# Side-chain swaps in a nanobody against a Pseudoalteromonas OmpA-like domain-containing protein

Target, an OmpA-like domain-containing protein from Pseudoalteromonas: MRETLFIICLLFSGAAAAATESSSQSKINKLYSYSEYGGGDVIVKLSGNGPSCLAGYWLKKTDPGFQANLSILLAAYHANKDIVVTGHTDQIWSGSSGKYCHVYSVSYR

Starting nanobody: QVQLVESGGGLVQPGGSLRLSCAASGITSSGYVAGWYRQAPGKQRELVARSFLDDPTIYADSVKGRFTISRDNDKSTVYLQMNSLKPEDTAVYYCNIQERPASRTRAIDSWGQGTQVTVSS

Structure prediction before any mutation:
């Protein structure tokens, strides 16, 4: 009589996660507004950009948090304060050959 | 719908000049990334020039100092000035415009039909 051994292989697939990355706590070097591209895109560069976001970060005008994030950036830039920017590493700005990551959040310390 | 029509190609002698034009219609704003590409017979399409928003224009090494991309936003027209033309510049030249609609994260590319440039004696 044949014994049939059923080996159940459980394959665990790693979930593909949306990747975000935080900058170093650092100062703003550049803040530019493009009134027409993307309907009002803004870019920011820090002195300590994250390793996946080497050029900086970008804000999309239609994001619900656009005005709040821009206000935080303006205040930090004027006051020369350190901030942390967290960006989506898979959402690169199309207006440059450099890697600007789409802003997820902006924070003071 | 964005439509791109290239013009200004033709036959020219080595050392000559041509100015290519790309007339764009259906563009929603003057905020776009513009470029020129070329394809010679039996070769892959290659970048010639690309004008970005926040960094220097990128030129292919083979055309630096001879070609200049420019634009007239009032006419929604992109130009490629080609000076000191060489037989190696013979190709079909394509205009590319990249827009990013405000509601999208990724850009959308539009291409023209191409214009022939032939450089020969």
């Amino acid at each position: 009589m044949r014994e049939t051994l059923f080996i159940i292989c459980l394959l665990f697939s790693g979930a593909a996660a949306a990747a975000t990355e935080s900058s170093s706590q650092s100062k703003i070097n550049k803040l530019y507004s493009y009134s027409e591209y993307g309907g009002g895109d803004v870019i920011v560069k820090l002195s300590g950009n994250g390793p996946s976001c080497l050029a900086g970060y970008w804000l999309k005008k239609t994001d619900p948090g656009f005005q709040a994030n821009l206000s935080i950036l303006l205040a930090a830039y004027h006051a020369n304060k350190d901030i942390v920017v967290t960006g989506h590493t898979d959402q690169i700005w199309s207006g440059s050959s450099g890697k600007y990551c789409h802003v997820y959040s902006v924070s003071y310390r | 719908q964005v439509q791109l029509v290239e013009s200004g190609g033709g036959l020219v002698q080595p050392g000559g000049s041509l100015r290519l034009s790309c007339a764009a219609s259906g563009i929603t704003s003057s905020g776009y990334v513009a470029g020129w590409y070329r394809q010679a017979p039996g070769k892959q399409r290659e970048l010639v020039a690309r004008s970005f928003l926040d960094d220097p224009t990128i030129y292919a090494d083979s055309v630096k100092g001879r070609f200049t991309i420019s634009r007239d936003n009032d006419k929604s027209t992109v130009y490629l000035q080609m000076n000191s033309l060489k037989p190696e510049d013979t190709a079909v030249y394509y205009c590319n415009i990249q827009e990013r609609p405000a509601s999208r994260t990724r850009a959308i590319d539009s291409w023209g039909q191409g214009t022939q440039v032939t450089v020969s004696s």

The site combines strand residues of the target (Y32, I43, W58, Y100 and H102) with loop residues around Y34–D41, K60–T62 and Q91–S97. The binder's CDR1 faces target E36 and Y37, CDR2 lies along Y34 and W93–S97, and CDR3 reaches D41, W58, K60 and T62. Numbering is sequential along each chain, with no antibody scheme, and every swap is in the binder. All structures and effects on binding described here are computed predictions, not laboratory measurements.

Variant 1. L53R with R100K is predicted to diminish binding sharply relative to the starting design. Binder L53 rests against target Y34, Y37, W93 and G95, while binder R100 forms a salt bridge with target D41 and a hydrogen bond to the G38 backbone. The variant has no reliable pose. A charge among the aromatic rings, or loss of arginine's reach, could be responsible.

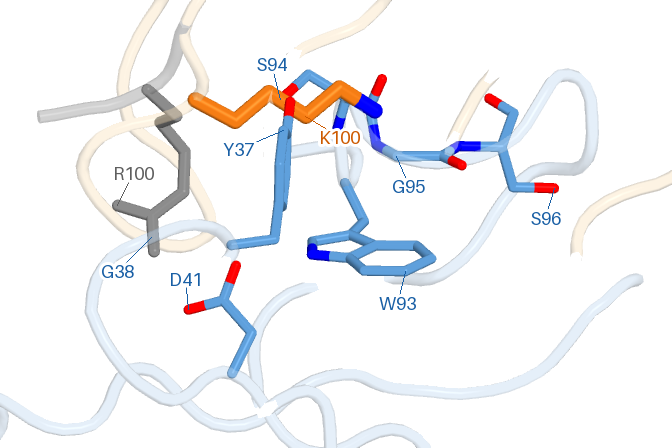
R100K overlaid on the earlier pose near target Y37, G38 and D41, with the old side chain gray, the new one orange and target residues blue. These views use one predicted model apiece and draw its polar contacts as dashes; a bond that most other predictions lack is treated as absent in the text.

Variant 2. D55F and R100L together are predicted to be very harmful. In CDR2, D55 hydrogen-bonds to target S96 and S97, which a phenylalanine side chain cannot do, and leucine at 100 cannot pair with target D41. Either loss may matter, but the new contacts are too uncertain to read.

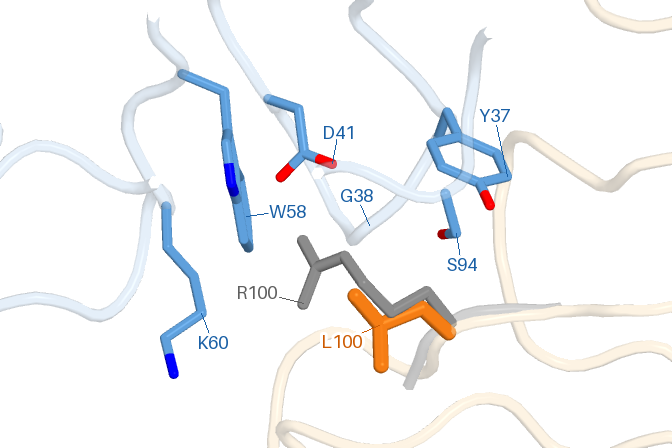
R100L overlaid on the earlier pose, beside target D41, W58 and K60.

Variant 3. Combining G31R and A102L is predicted to diminish binding greatly. G31 in CDR1 only grazes target E36 and Y37, and A102 in CDR3 bonds to target T62 through its backbone. The variant cannot be placed with confidence, perhaps because larger side chains disturb one loop or both.

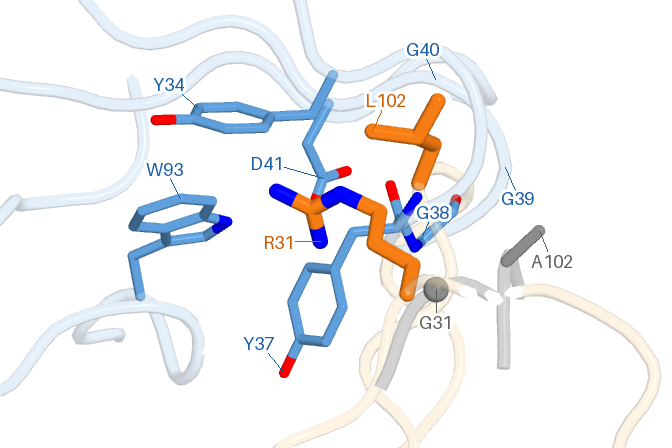
A102L and G31R on the earlier pose, with target Y34, Y37 and G38.

Variant 4. G31N plus A107G is predicted to be strongly harmful. Like G31, binder A107 makes only marginal contact, in its case with target Y37 and S94. These contacts do not explain why the pose becomes uncertain, although removing one glycine and adding another could alter loop shape.

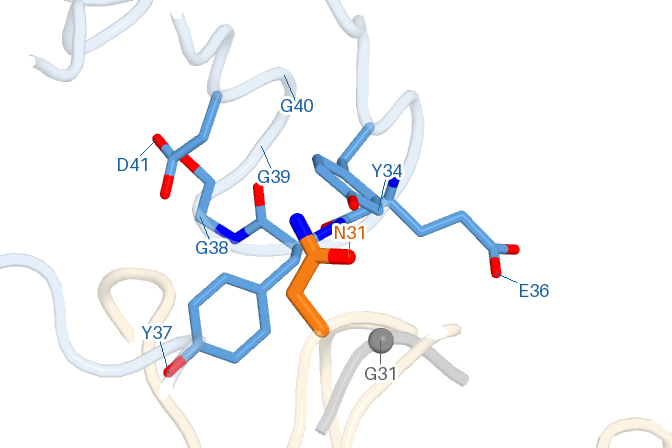
G31N on the earlier pose, near target E36, Y37 and G38.

Variant 5. The swaps S29G, G31K and D55R are predicted to diminish binding severely. Binder S29 and G31 both skim target E36, yet adding a lysine near this acid yields no dependable pose. Arginine also replaces the short aspartate that bonds to target S96 and S97, so the cause could lie in either loop.

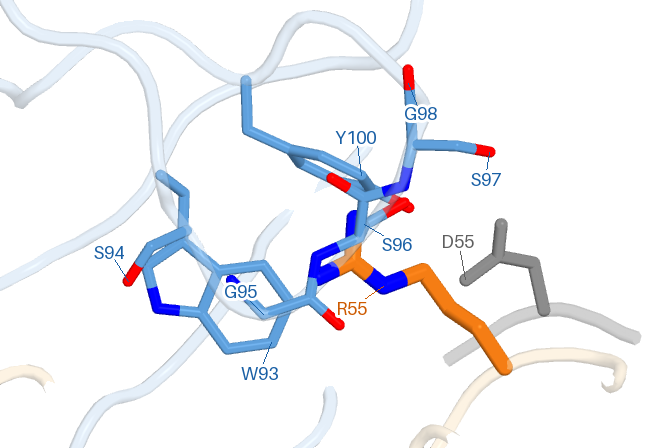
D55R superimposed on the earlier pose, along target W93–G98.

Variant 6. D54Y with A102Q is predicted to be harmful. In CDR2, Y54 trades aspartate's hydrogen bond to target Y34 for packing against target Y32 and Y34. Binder Q102 keeps the backbone bond to target T62, lies against G39 and T62, and bonds to the G39 backbone. The added contacts do not account for the decline, and the starting design remains the running best.

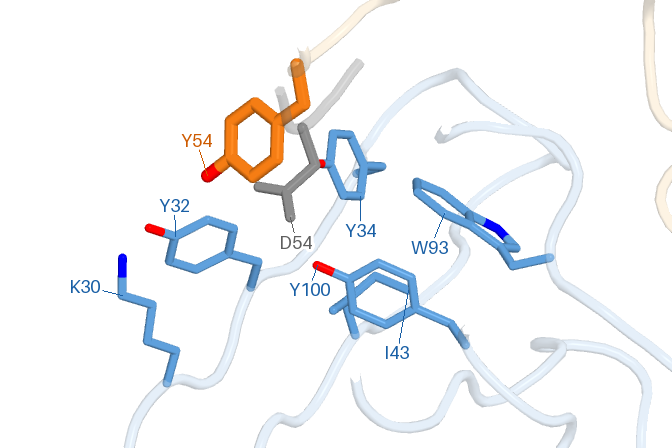
D54Y among target Y32, Y34, I43 and Y100.

Variant 7. S29A and D55A are predicted to boost binding, and both are carried forward. Position 29 still only brushes target E36. A55 gives up the hydrogen bonds to target S96 and S97, but binder V33 now meets target G95, and the backbone of binder D54 bonds to S96. A smaller residue at 55 may let CDR2 settle closer, though neither swap is tested alone.

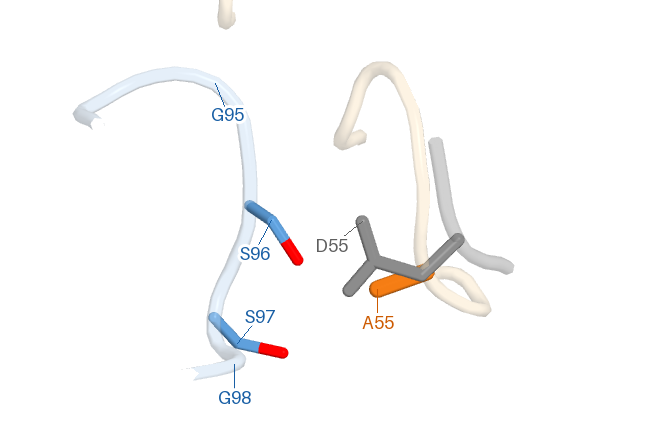
D55A beside target G95, S96 and S97.

Variant 8. Against the new running best, Y32D with S103R is predicted to be very harmful. Binder Y32 lightly touches target Y37, and binder S103 lies at the edge of target K60 and T62. No trustworthy pose emerges. The tyrosine may support CDR1, or K60 may repel the new arginine.

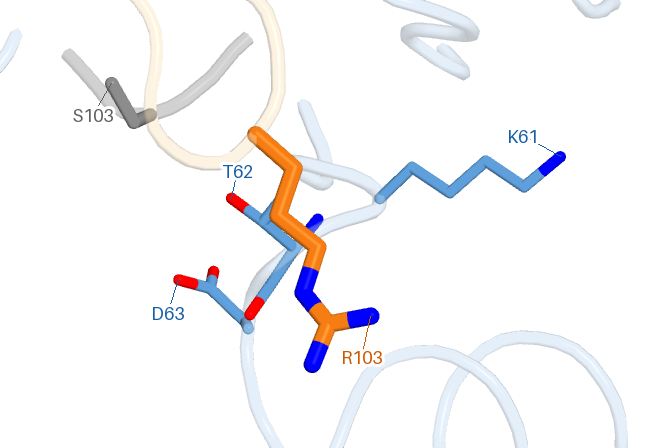
S103R overlaid on the earlier pose, near target K61, T62 and D63.

Variant 9. D54S, A55L and R104T are together predicted to diminish binding steeply. In the running best, D54 forms salt bridges with target K30 and K45, contacts I43 and hydrogen-bonds to target Y100, whereas binder A55 and R104 make little contact. The variant's placement is unresolved. Serine cannot supply the salt bridges, and leucine may crowd target S96 and S97.

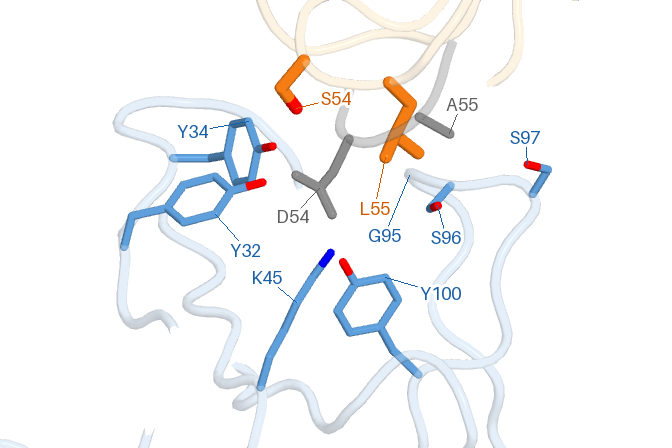
D54S and A55L on the earlier pose, with target K45, S96 and Y100.

Variant 10. G31H paired with A55I is predicted to be highly harmful. Both replace small residues that just reach the target, G31 at E36 and Y37, and A55 at S96 and S97. The new contacts are uncertain, but light contact need not mean that there is room for a ring or a branched side chain.

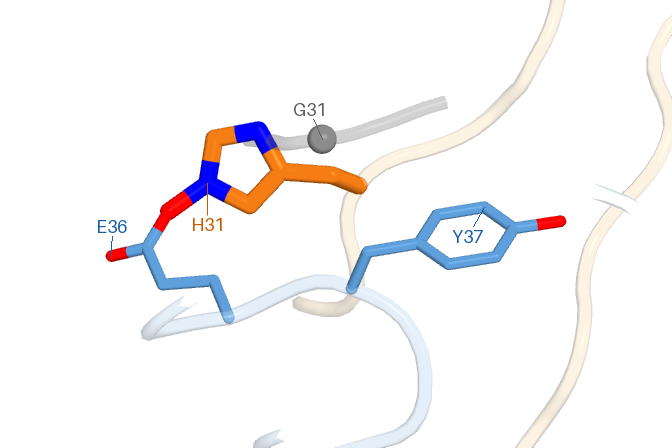
G31H beside target E36 and Y37.

Variant 11. S30D and G31S are predicted to diminish binding greatly. Binder S30 hydrogen-bonds to target E36 through both backbone and side chain, so aspartate would bring like charges together. That repulsion, or the loss of glycine's backbone freedom at 31, may explain the lack of a reliable pose.

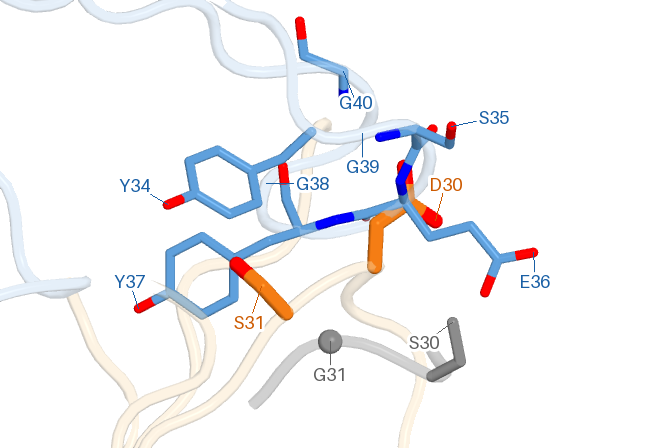
S30D and G31S superimposed on the earlier pose, along target Y34–G40.

Variant 12. G31V with L53V is predicted to be severely harmful. Besides its packing against the aromatic rings, binder L53 uses its backbone to bond with target Y34 and G95. Valine is also hydrophobic, but it is shorter and branches next to the backbone, so it may fit poorly. The pose is uncertain, and the swap at 31 could equally be responsible.

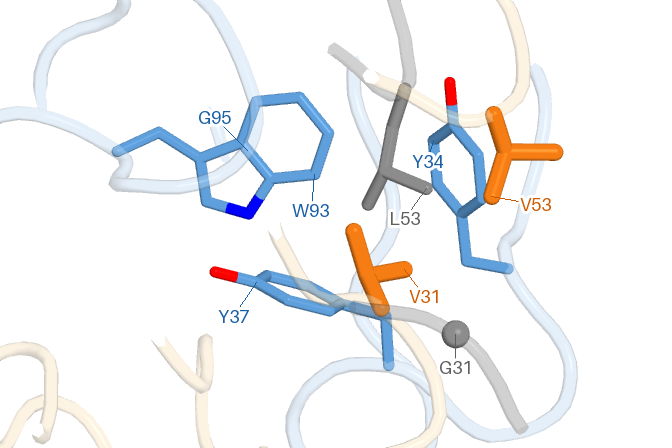
L53V and G31V on the earlier pose, among target Y34, Y37, W93 and G95.

Variant 13. Introducing G31M and A102Y is predicted to diminish binding sharply. The bond from binder A102 to target T62 needs no large side chain, and G31 has hardly any contact to lose. As in variant 3, enlarging both leaves no credible pose, possibly through crowding or altered loop shape.

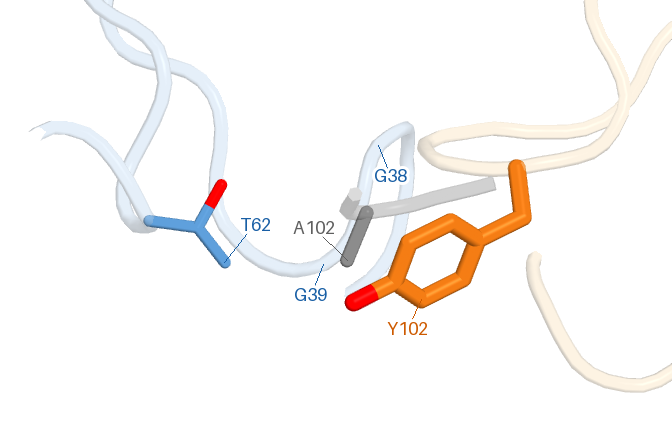
A102Y overlaid on the earlier pose, near target G38, G39 and T62.

Variant 14. L53G, Q98W and R100K are predicted to be very harmful in combination. Glycine removes the side chain that meets target Y34, Y37 and W93. Tryptophan adds bulk where Q98 of CDR3 skirts target Y37 and S94, and lysine keeps the charge at 100 but lacks arginine's flat hydrogen-bonding head. Any of these could explain why the binder cannot be placed reliably.

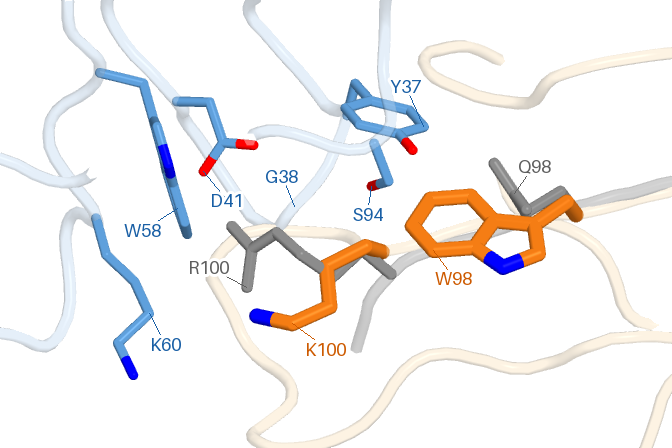
R100K and Q98W on the earlier pose, with target Y37, D41, W58 and S94.

Variant 15. The CDR3 swaps E99R, R104S and T105I are predicted to boost binding, and all three enter the running best. Positions 99 and 104 stay in faint contact with target Y37 and K60, respectively. I105 loses threonine's hydrogen bond to target K60 but packs against K60 and H102 as well as W58 and Q91. Binder A29 also gains contact with target E36. Broader nonpolar packing at 105 is a plausible cause, though it is not isolated.

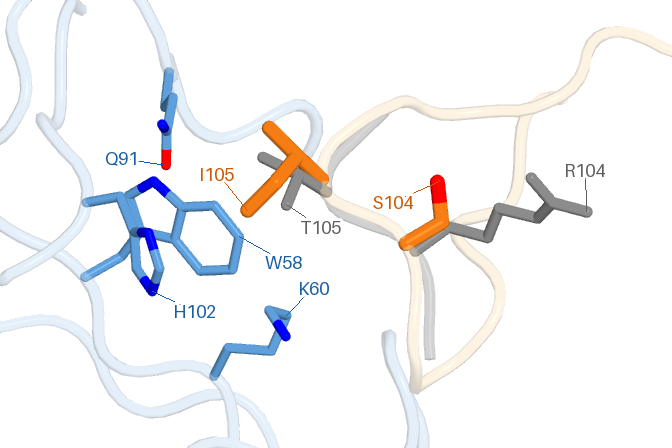
T105I and R104S beside target W58, K60, Q91 and H102.

Variant 16. Y32F with A55Y is predicted to diminish binding greatly. Binder F32 grazes target Y37 as the tyrosine does. Y55 hydrogen-bonds to target Y34 and presses against Y34, W93 and S96. Elsewhere, binder L53 loses its backbone bond to Y34, D54 its salt bridge with target K30, and A29 its packing on target E36. The large ring may gain its contacts by displacing its neighbors.

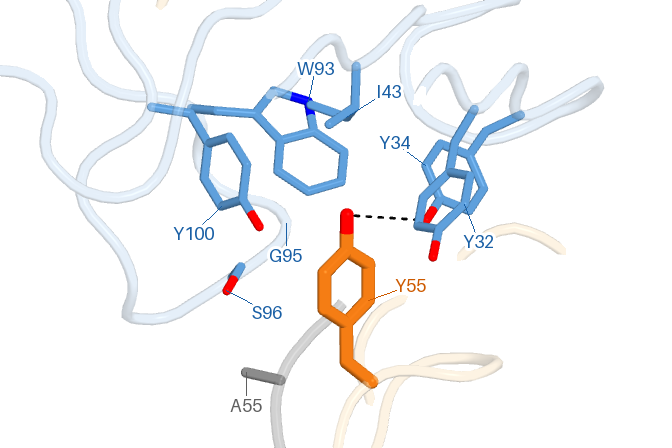
A55Y among target Y34, W93 and S96.

Variant 17. A29L, S30R and R100S are predicted to be strongly harmful. The first two enlarge residues that sit directly against target E36. Serine at 100 cannot replace arginine's salt bridge with target D41, and is probably too short to match its packing on Y37, G38, W58 and K60. No dependable pose shows which change matters most.

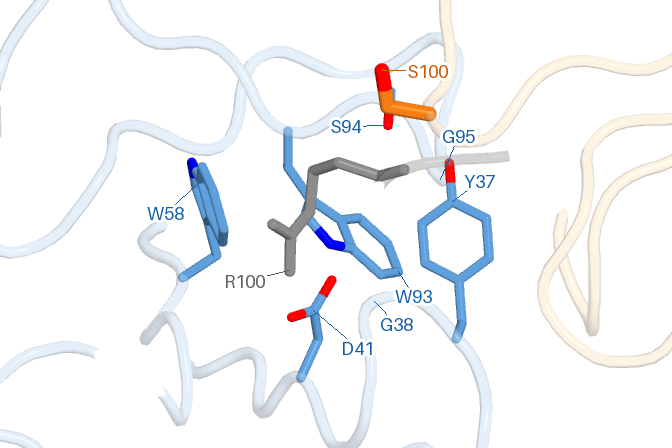
R100S superimposed on the earlier pose, near target Y37, D41 and W58.

Variant 18. S30G and D54L are predicted to be helpful, and both are kept. G30 loses serine's side-chain bond to target E36 but retains the backbone one. L54 gives up the salt bridge with target K30 and the hydrogen bond to target Y100. It packs against target Y32 and Y100 in addition to I43 and W93, and keeps its backbone bonds to G95 and S96. Binder A29 loses its packing on E36, and L53 its backbone bond to target Y34, so those losses alone are unlikely to explain variant 16. Leucine probably suits this largely aromatic patch, although G30 may also contribute.

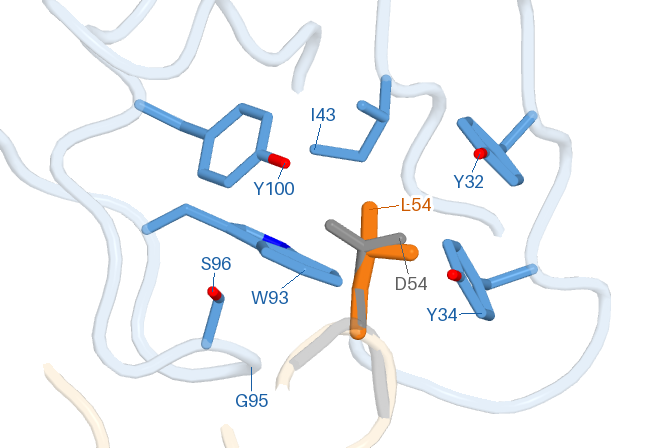
D54L among target Y32, I43, W93 and Y100.

The best design overall is variant 18, which carries S29A, S30G, D54L, D55A, E99R, R104S and T105I. It is predicted to bind far better than the starting design, and its interface is modelled with confidence.

Final nanobody: QVQLVESGGGLVQPGGSLRLSCAASGITAGGYVAGWYRQAPGKQRELVARSFLLAPTIYADSVKGRFTISRDNDKSTVYLQMNSLKPEDTAVYYCNIQRRPASSIRAIDSWGQGTQVTVSS

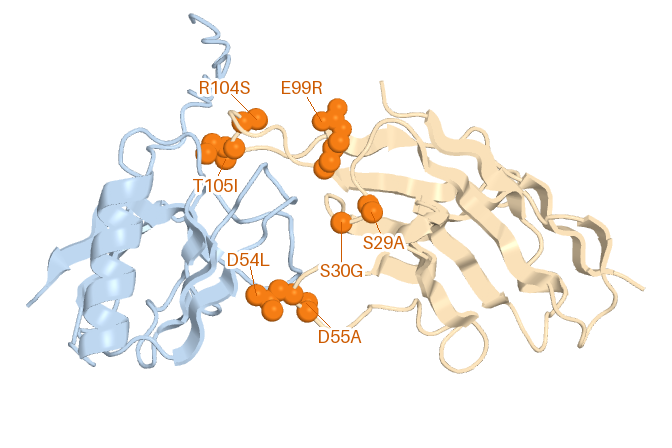
The whole final complex, with the target pale blue, the binder pale orange and side chains that differ from the start as orange spheres.

Against this target, the predictions favor a hydrophobic CDR2 held by backbone hydrogen bonds. Binder F52 lies along target G95–S97, L53 meets Y34, Y37 and W93, and L54 covers the patch around I43, while V33 of CDR1 adds packing on Y37 and G95. In CDR3, they favor arginine at 100 to pair with target D41, alanine at 102 with its backbone bonded to target T62, and isoleucine at 105 against target W58 and H102.

The predictions also favor small residues beside these contacts: glycine at binder positions 30 and 31, and alanine at 55. They argue against replacing G31, L53 or R100, even with similar residues, and against bulk at 55 or 102, since every variant with such a swap fares worse. Because swaps always come in groups, each single-position preference remains an inference.